The target is a response regulatory domain-containing protein: MTAESTTTSQHTQSQVAQGDPTRARVVLYSDDVNTRRTVRRAIGRRASKDTPFLEWTEVATAAAMFEAVSAGGVDLLILDGETAKVGGFGLARQVKDEVFDAPQILLLVARPQDAWLAAWSHAEGSVPYPLDPMALAEAVAGLLREAAA

The starting design is a 64-residue minibinder: NYLPDRELTKEEQEIMIRLTEELYRKNKDDPKFVEMLERYIGSDPFREYMYKKMMEVLEKRKKQ

Folding the sequences together gives this model.
Amino acid sequence: MTAESTTTSQHTQSQVAQGDPTRARVVLYSDDVNTRRTVRRAIGRRASKDTPFLEWTEVATAAAMFEAVSAGGVDLLILDGETAKVGGFGLARQVKDEVFDAPQILLLVARPQDAWLAAWSHAEGSVPYPLDPMALAEAVAGLLREAAA
Amino acid sequence: NYLPDRELTKEEQEIMIRLTEELYRKNKDDPKFVEMLERYIGSDPFREYMYKKMMEVLEKRKKQ
Repeated sequence: MTAESTTTSQHTQSQVAQGDPTRARVVLYSDDVNTRRTVRRAIGRRASKDTPFLEWTEVATAAAMFEAVSAGGVDLLILDGETAKVGGFGLARQVKDEVFDAPQILLLVARPQDAWLAAWSHAEGSVPYPLDPMALAEAVAGLLREAAA
Repeated sequence: NYLPDRELTKEEQEIMIRLTEELYRKNKDDPKFVEMLERYIGSDPFREYMYKKMMEVLEKRKKQ
């Protein structure tokens, strides 16, 4: 799903380098402020030394999430699959089905044994609760490395 | 209580994915059901229902 004309890449950095350490845009969706804080603290400004610095956009509603990812230029959507108000797995599937050049998706899942829901949704990865900071950082770094390759 | 604490096998995951896909495809284009479906997929009642259905599929396969 790599778009051949990513405006953000052309706009922010030299056209000469592939795998440029430019910024990556991450949208973080959860209706739980404590969950969003946990994710932000776990990852910080970048997931690993070999991955881009992150520009974070936090959203608390499905409408805001769709608005953010539909505007384009989002490299990663971290989506809380356990939101109480709107199910995250269905939303992930909608993003993949309906958004042009949809971002990679990392789903936060209730249990390790629920990874099949992430697979059904076409998300590229999942991290189970309780959100271990190392697992979060490794999952995000892995997805960002795959996108650069 | 309702769901296994174990990891699903690859076969079990494939069945769960397929059953969920059938539910989704049947309903995703009907505006009466889209919002409900989004809330339902991933809920505990959904997981319990699909687990039961998966076990029924596995039982039928053993009889073949």

The site on the target includes a helical stretch carrying Arg93 and Asp97, another carrying Gln113, Asp114, Trp116, Leu117 and Trp120, and loop residues such as Glu82, Lys85 and Arg111. Any residue numbered above 64 is the target's, and all the others named here are the binder's. Every structure and binding outcome below is computed, with nothing measured.

## Variant 1: Glu7

Q: Is the glutamate 7 to glutamine variant expected to keep, gain or lose binding?

A: It is likely to keep it. This loop residue only grazes the target's Gln113, with or without its negative charge. The starting design remains the running best.

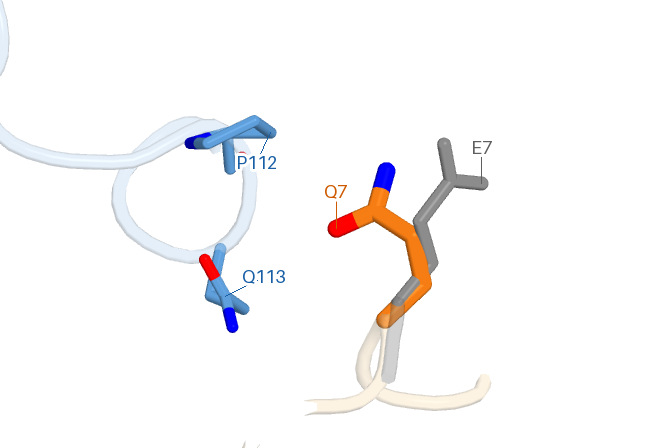
Glutamate 7 to glutamine near Pro112 and Gln113, with the old side chain gray, the new one orange and target residues blue. Throughout, dashed lines are the polar contacts of just the one model drawn; the text counts only contacts that most of the models share.

## Variant 2: Thr20

Q: Relative to the running best, would threonine 20 to asparagine raise or lower predicted binding?

A: Lower it, by a lot. Thr20, in helix 1, rests against the target's Trp120. Asparagine touches Trp116 as well, and new contacts appear elsewhere, but its polar amide may be a poor substitute for threonine's compact, branched shape beside these rings.

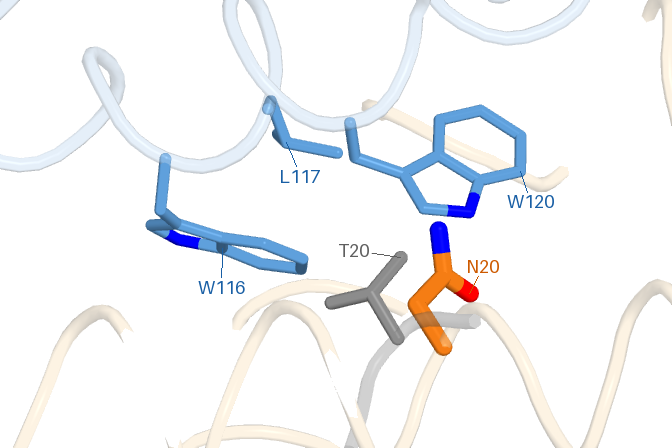
Threonine 20 to asparagine, with Trp116, Leu117 and Trp120.

## Variant 3: Phe46

Q: What does phenylalanine 46 to alanine do to the modelled interaction?

A: It loosens it. From helix 3, Phe46 lies against the target's Trp116 and Leu117, while alanine makes no lasting contact. Thr20 now reaches Trp116, but that apparently cannot replace the ring's hydrophobic surface.

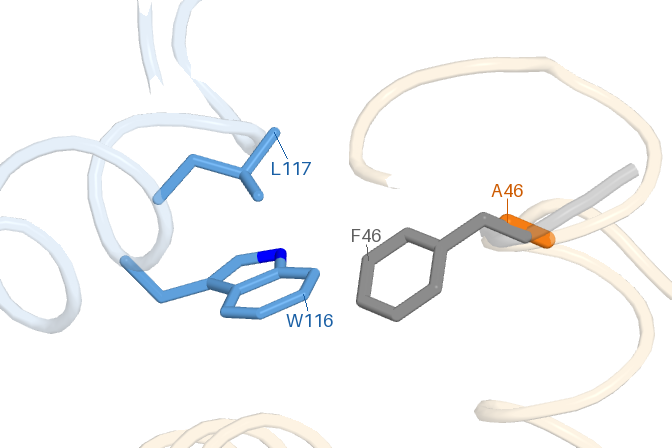
Phenylalanine 46 to alanine, with Trp116 and Leu117.

## Variant 4: Leu3

Q: Should we expect leucine 3 to tyrosine to keep, gain or lose binding?

A: It is likely to gain. Leu3, in the N-terminal loop, only brushes the target's Arg111. Tyrosine settles against Arg111 and Gln113 and hydrogen bonds to Asp114, Trp116 and the Gln113 backbone. A flat ring tipped with a hydroxyl seems well suited to this polar patch. This variant becomes the running best.

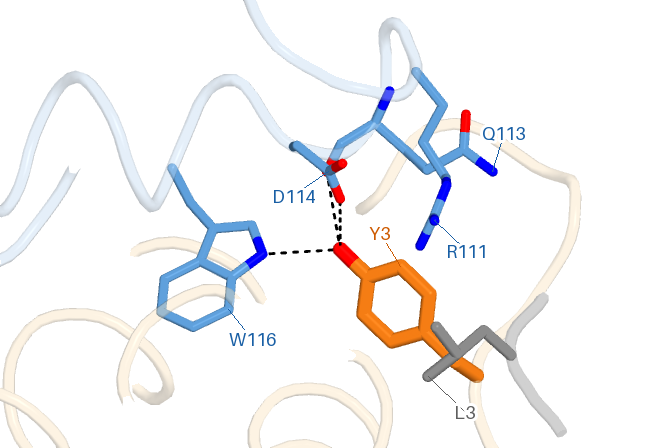
Leucine 3 to tyrosine, with Arg111, Gln113, Asp114 and Trp116.

## Variant 5: Ile17

Q: Would isoleucine 17 to leucine be expected to raise or lower binding?

A: Lower it, most likely. Ile17, in helix 1, touches both Trp116 and Trp120 of the target. Leucine keeps Trp120 but trades Trp116 for Ala119, and the binder's Leu8 also leaves Trp116. The two side chains are isomers, so the position of the branch probably matters.

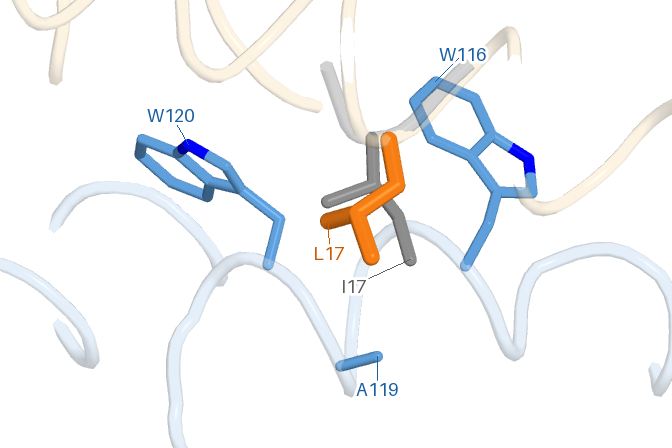
Isoleucine 17 to leucine, with Trp116, Ala119 and Trp120.

## Variant 6: Phe46

Q: How does phenylalanine 46 to leucine affect the predicted interaction?

A: It loosens it. In the running best, Phe46 leans on the target's Trp116, and leucine, like alanine, fails to hold any contact. Being hydrophobic appears insufficient without the ring's reach or flat face.

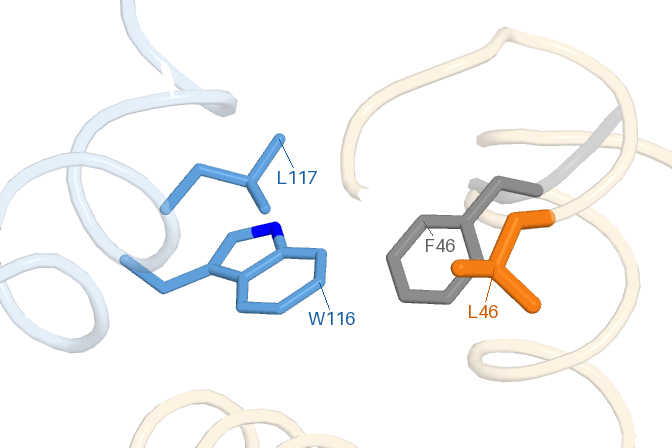
Phenylalanine 46 to leucine, with Trp116 and Leu117.

## Variant 7: Arg47

Q: Is arginine 47 to tryptophan expected to keep, gain or lose binding?

A: It is likely to lose a great deal. Arg47, in helix 3, forms salt bridges with the target's Glu82 and Asp114 and lies against Leu117, despite the like charge of Arg111 nearby. With tryptophan, the binder cannot be placed reliably on the target. Lost charge pairing, added bulk or both could be responsible.

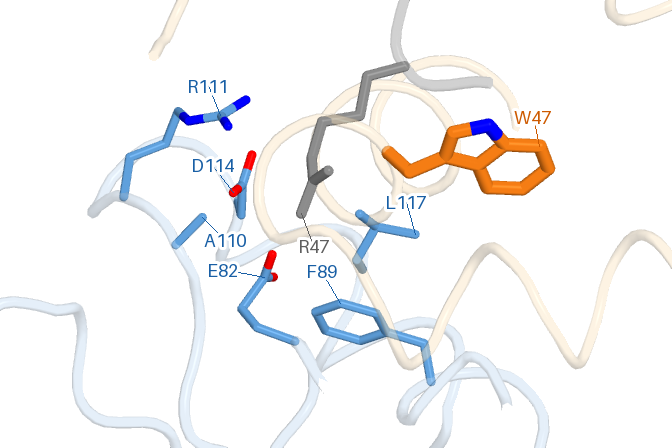
Arginine 47 to tryptophan, laid onto the earlier pose, with Glu82, Phe89, Ala110, Arg111, Asp114 and Leu117.

## Variant 8: Arg39

Q: Against the running best, would arginine 39 to lysine raise or lower predicted binding?

A: Neither; it would likely leave binding about unchanged. Arg39, in helix 2, hydrogen bonds to the backbone of the target's Lys85. Lysine keeps the charge but makes no persistent contact, which suggests that this bond adds little here. Arginine stays.

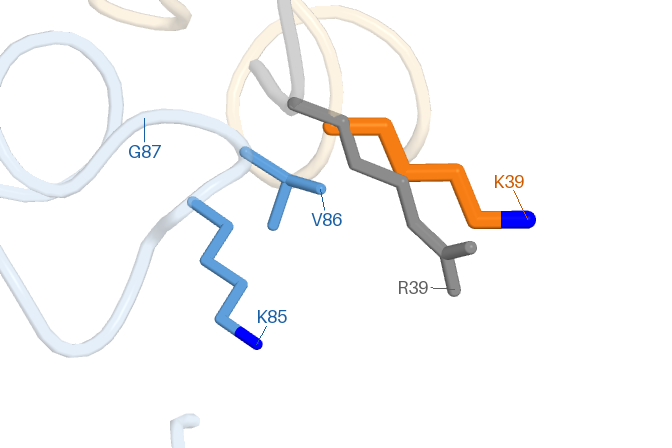
Arginine 39 to lysine, with Lys85, Val86 and Gly87.

## Variant 9: Tyr3

Q: What does tyrosine 3 to alanine do to the modelled interaction?

A: It loosens it. Alanine only skims the target's Arg111 and gives up all of tyrosine's hydrogen bonds. The backbones of the binder's Tyr2 and Pro4 now bond to Arg111, but Asp44 loses its salt bridge to that residue. The result supports the idea that Tyr3 anchors the loop.

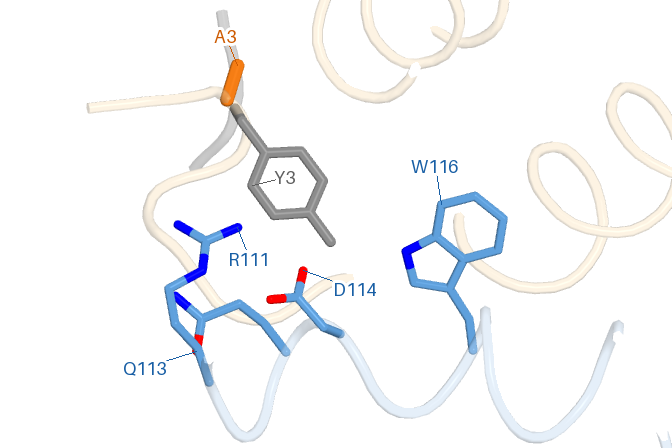
Tyrosine 3 to alanine, with Arg111, Gln113, Asp114 and Trp116.

## Variant 10: Glu7

Q: With Tyr3 in place, is glutamate 7 to glutamine expected to keep, gain or lose binding?

A: It is likely to gain. Glu7 grazes the target's Pro112 and Gln113, and glutamine makes no stable contact, so the benefit is presumably indirect. The binder's loop shifts: Tyr2 hydrogen bonds to Arg111, the Arg6 backbone bonds to Gln113, and Leu8 moves from Trp116 to Gln113. Meanwhile Tyr3 lets go of the Gln113 backbone and Phe46 leaves Trp116.

The same mutation is neutral in the starting design, so its value seems to depend on Tyr3. This variant becomes the running best.

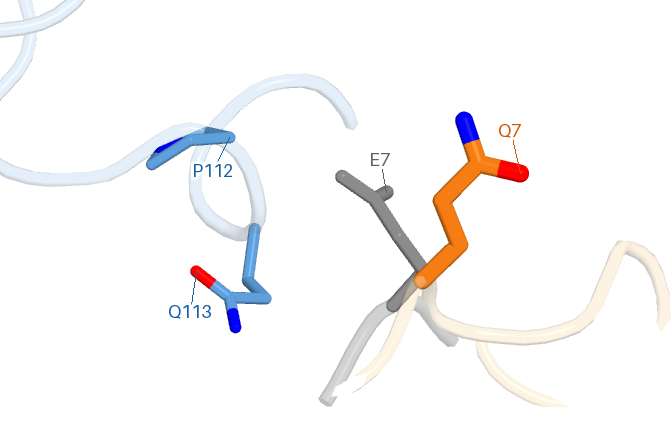
Glutamate 7 to glutamine, with Pro112 and Gln113.

## Variant 11: Glu21

Q: Would glutamate 21 to isoleucine be expected to raise or lower binding?

A: Lower it sharply, most likely. From helix 1, Glu21 forms a salt bridge with the target's Arg93 and a hydrogen bond with Trp120. Isoleucine can make neither and hardly reaches those residues. The binder's Tyr24 also loses its contact with Arg93.

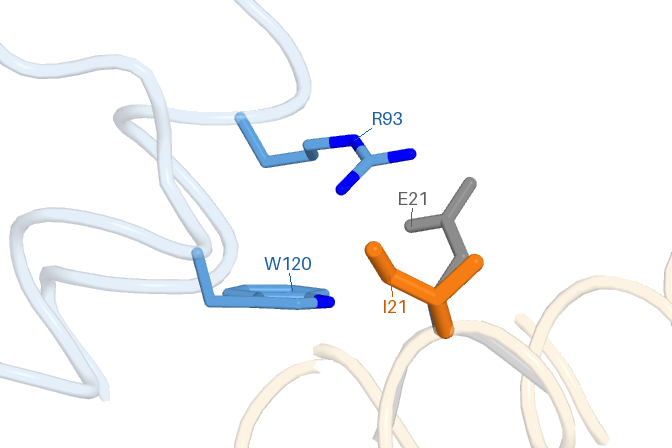
Glutamate 21 to isoleucine, with Arg93 and Trp120.

## Variant 12: Met50

Q: What does methionine 50 to glutamate do to the predicted interaction?

A: It loosens it drastically. Met50, in helix 3, nestles against the target's Trp116, and the glutamate variant has no dependable bound arrangement. A plausible cause is the cost of putting a carboxylate where a flexible, nonpolar chain covers an aromatic ring.

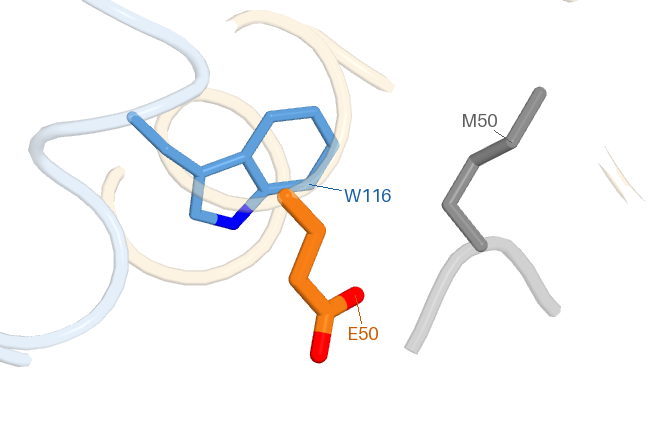
Methionine 50 to glutamate, laid onto the earlier pose, with Trp116.

## Variant 13: Arg47

Q: Should we expect arginine 47 to alanine to keep, gain or lose binding?

A: It is likely to lose heavily. Alanine cannot form salt bridges with the target's Glu82 and Asp114, and again the binder's position is uncertain. Since a small replacement and a large one fare alike, the missing arginine is a better explanation than crowding.

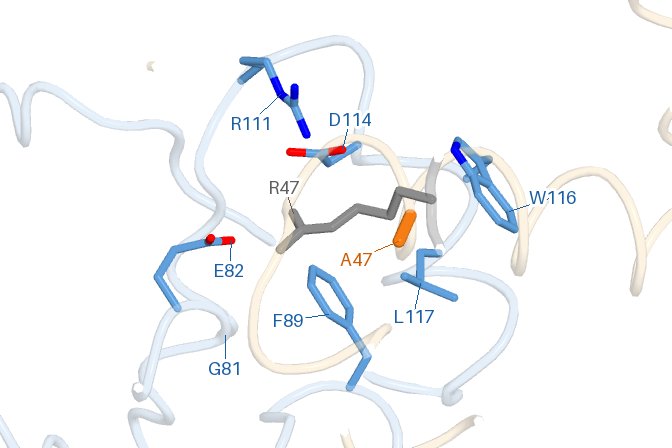
Arginine 47 to alanine, laid onto the earlier pose, with Gly81, Glu82, Phe89, Arg111, Asp114, Trp116 and Leu117.

## Variant 14: Ile41

Q: Relative to the running best, would isoleucine 41 to leucine raise or lower predicted binding?

A: Lower it, by a wide margin. In the loop between helices 2 and 3, both side chains touch the target's Trp120, so local contacts do not explain the drop. Farther off, the bonds from Tyr2 to Arg111 and from Arg6 to Gln113 disappear, though the link to this mutation is unclear.

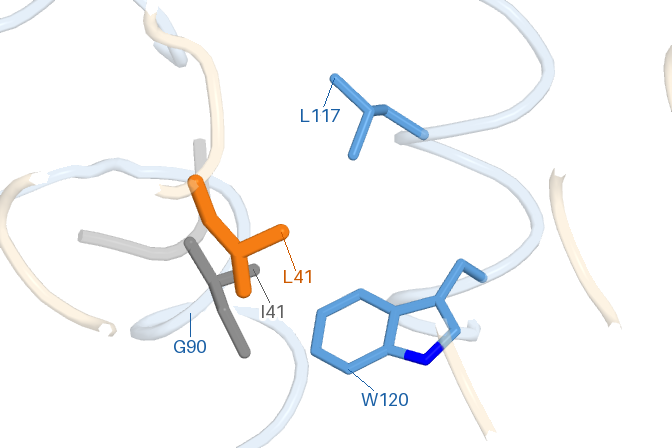
Isoleucine 41 to leucine, with Gly90, Leu117 and Trp120.

## Variant 15: Thr20

Q: How does threonine 20 to methionine affect the modelled interaction?

A: It loosens it greatly. Methionine adds the target's Trp116 to threonine's contact with Trp120, but the binder's Ile17 loses Trp120, and the Tyr2 and Arg6 bonds go too. Polar asparagine and nonpolar methionine both fare badly, which suggests that size and shape matter more here than polarity.

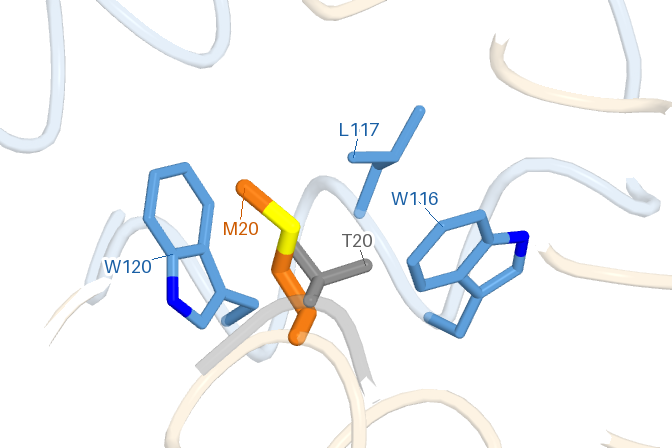
Threonine 20 to methionine, with Trp116, Leu117 and Trp120.

## Variant 16: Arg39

Q: With Gln7 in place, is arginine 39 to lysine expected to keep, gain or lose binding?

A: It is likely to lose. Arg39 now rests on the target's Val86, whereas lysine only brushes Lys85, Val86 and Gly87. The Tyr2 and Arg6 bonds again vanish. This mutation is neutral before Gln7 arrives, so arginine may matter only in the newer arrangement.

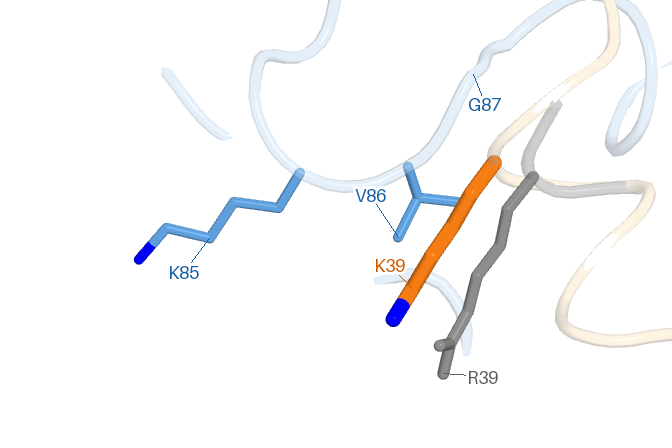
Arginine 39 to lysine, with Lys85, Val86 and Gly87.

## Variant 17: Tyr3

Q: Would tyrosine 3 to tryptophan be expected to raise or lower binding?

A: Lower it steeply, most likely. Tyr3 lies against the target's Arg111, Gln113 and Asp114 and hydrogen bonds to Asp114 and Trp116. Tryptophan keeps only a glancing contact with Gln113, and the binder's Arg6 and Leu8 lose their hold on that residue. With leucine and alanine also behind, tyrosine's particular ring size and hydroxyl seem to be what fits.

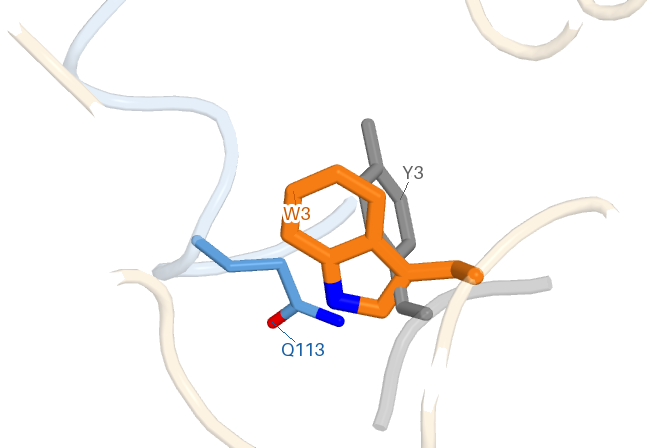
Tyrosine 3 to tryptophan, with the old binder laid onto the new pose and Gln113 drawn.

## Variant 18: Glu21

Q: What does glutamate 21 to aspartate do to the predicted interaction?

A: It loosens it a great deal. Aspartate keeps the salt bridge with the target's Arg93 but loses the hydrogen bond to Trp120, and the Tyr2 and Arg6 bonds are also lost. Charge alone appears insufficient, and glutamate's extra carbon probably lets it reach both partners.

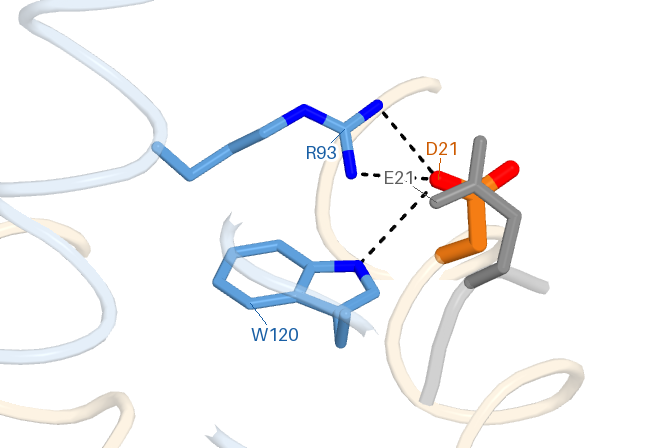
Glutamate 21 to aspartate, with Arg93 and Trp120.

## The final design

The best design overall is variant 10, which carries leucine 3 to tyrosine and glutamate 7 to glutamine. Its predicted binding is far better than the starting design's, and its interface is modelled with confidence.

Its sequence is: NYYPDRQLTKEEQEIMIRLTEELYRKNKDDPKFVEMLERYIGSDPFREYMYKKMMEVLEKRKKQ

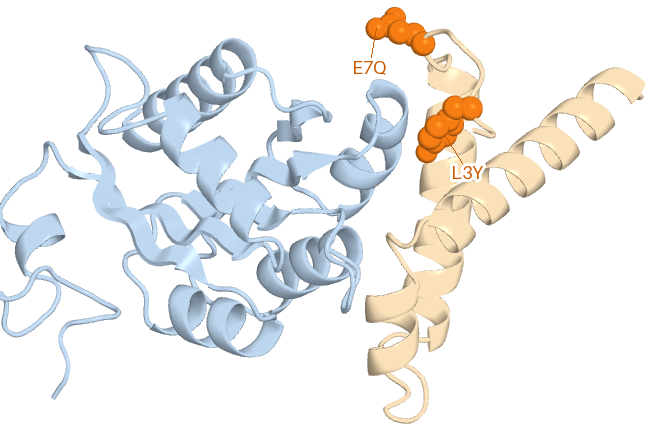
The final complex, with the target pale blue, the binder pale orange and the side chains that differ from the start as orange spheres.

## What this target wants

The predictions favor closely fitted side chains around the target's Trp116 and Trp120: isoleucine at binder positions 17 and 41, small threonine at 20 and nonpolar methionine at 50. Phenylalanine is preferred at 46 in the earlier designs, although it has no lasting target contact in the final one.

They also favor specific polar partners. Position 47 calls for arginine to pair with the target's Glu82 and Asp114, and position 21 for glutamate, long enough to join Arg93 and Trp120. Tyrosine at 3 supplies a ring against Arg111 and Gln113 and hydrogen bonds to Asp114 and Trp116. With it in place, neutral glutamine is preferred at 7, and with both, arginine at 39.

The mutations to avoid, by these predictions, are those that remove the charge at 21 or 47, add a negative charge at 50, enlarge 20, or put tryptophan or alanine at 3. Even isoleucine to leucine and glutamate to aspartate are costly where tried, and touching more target residues does not by itself improve predicted binding.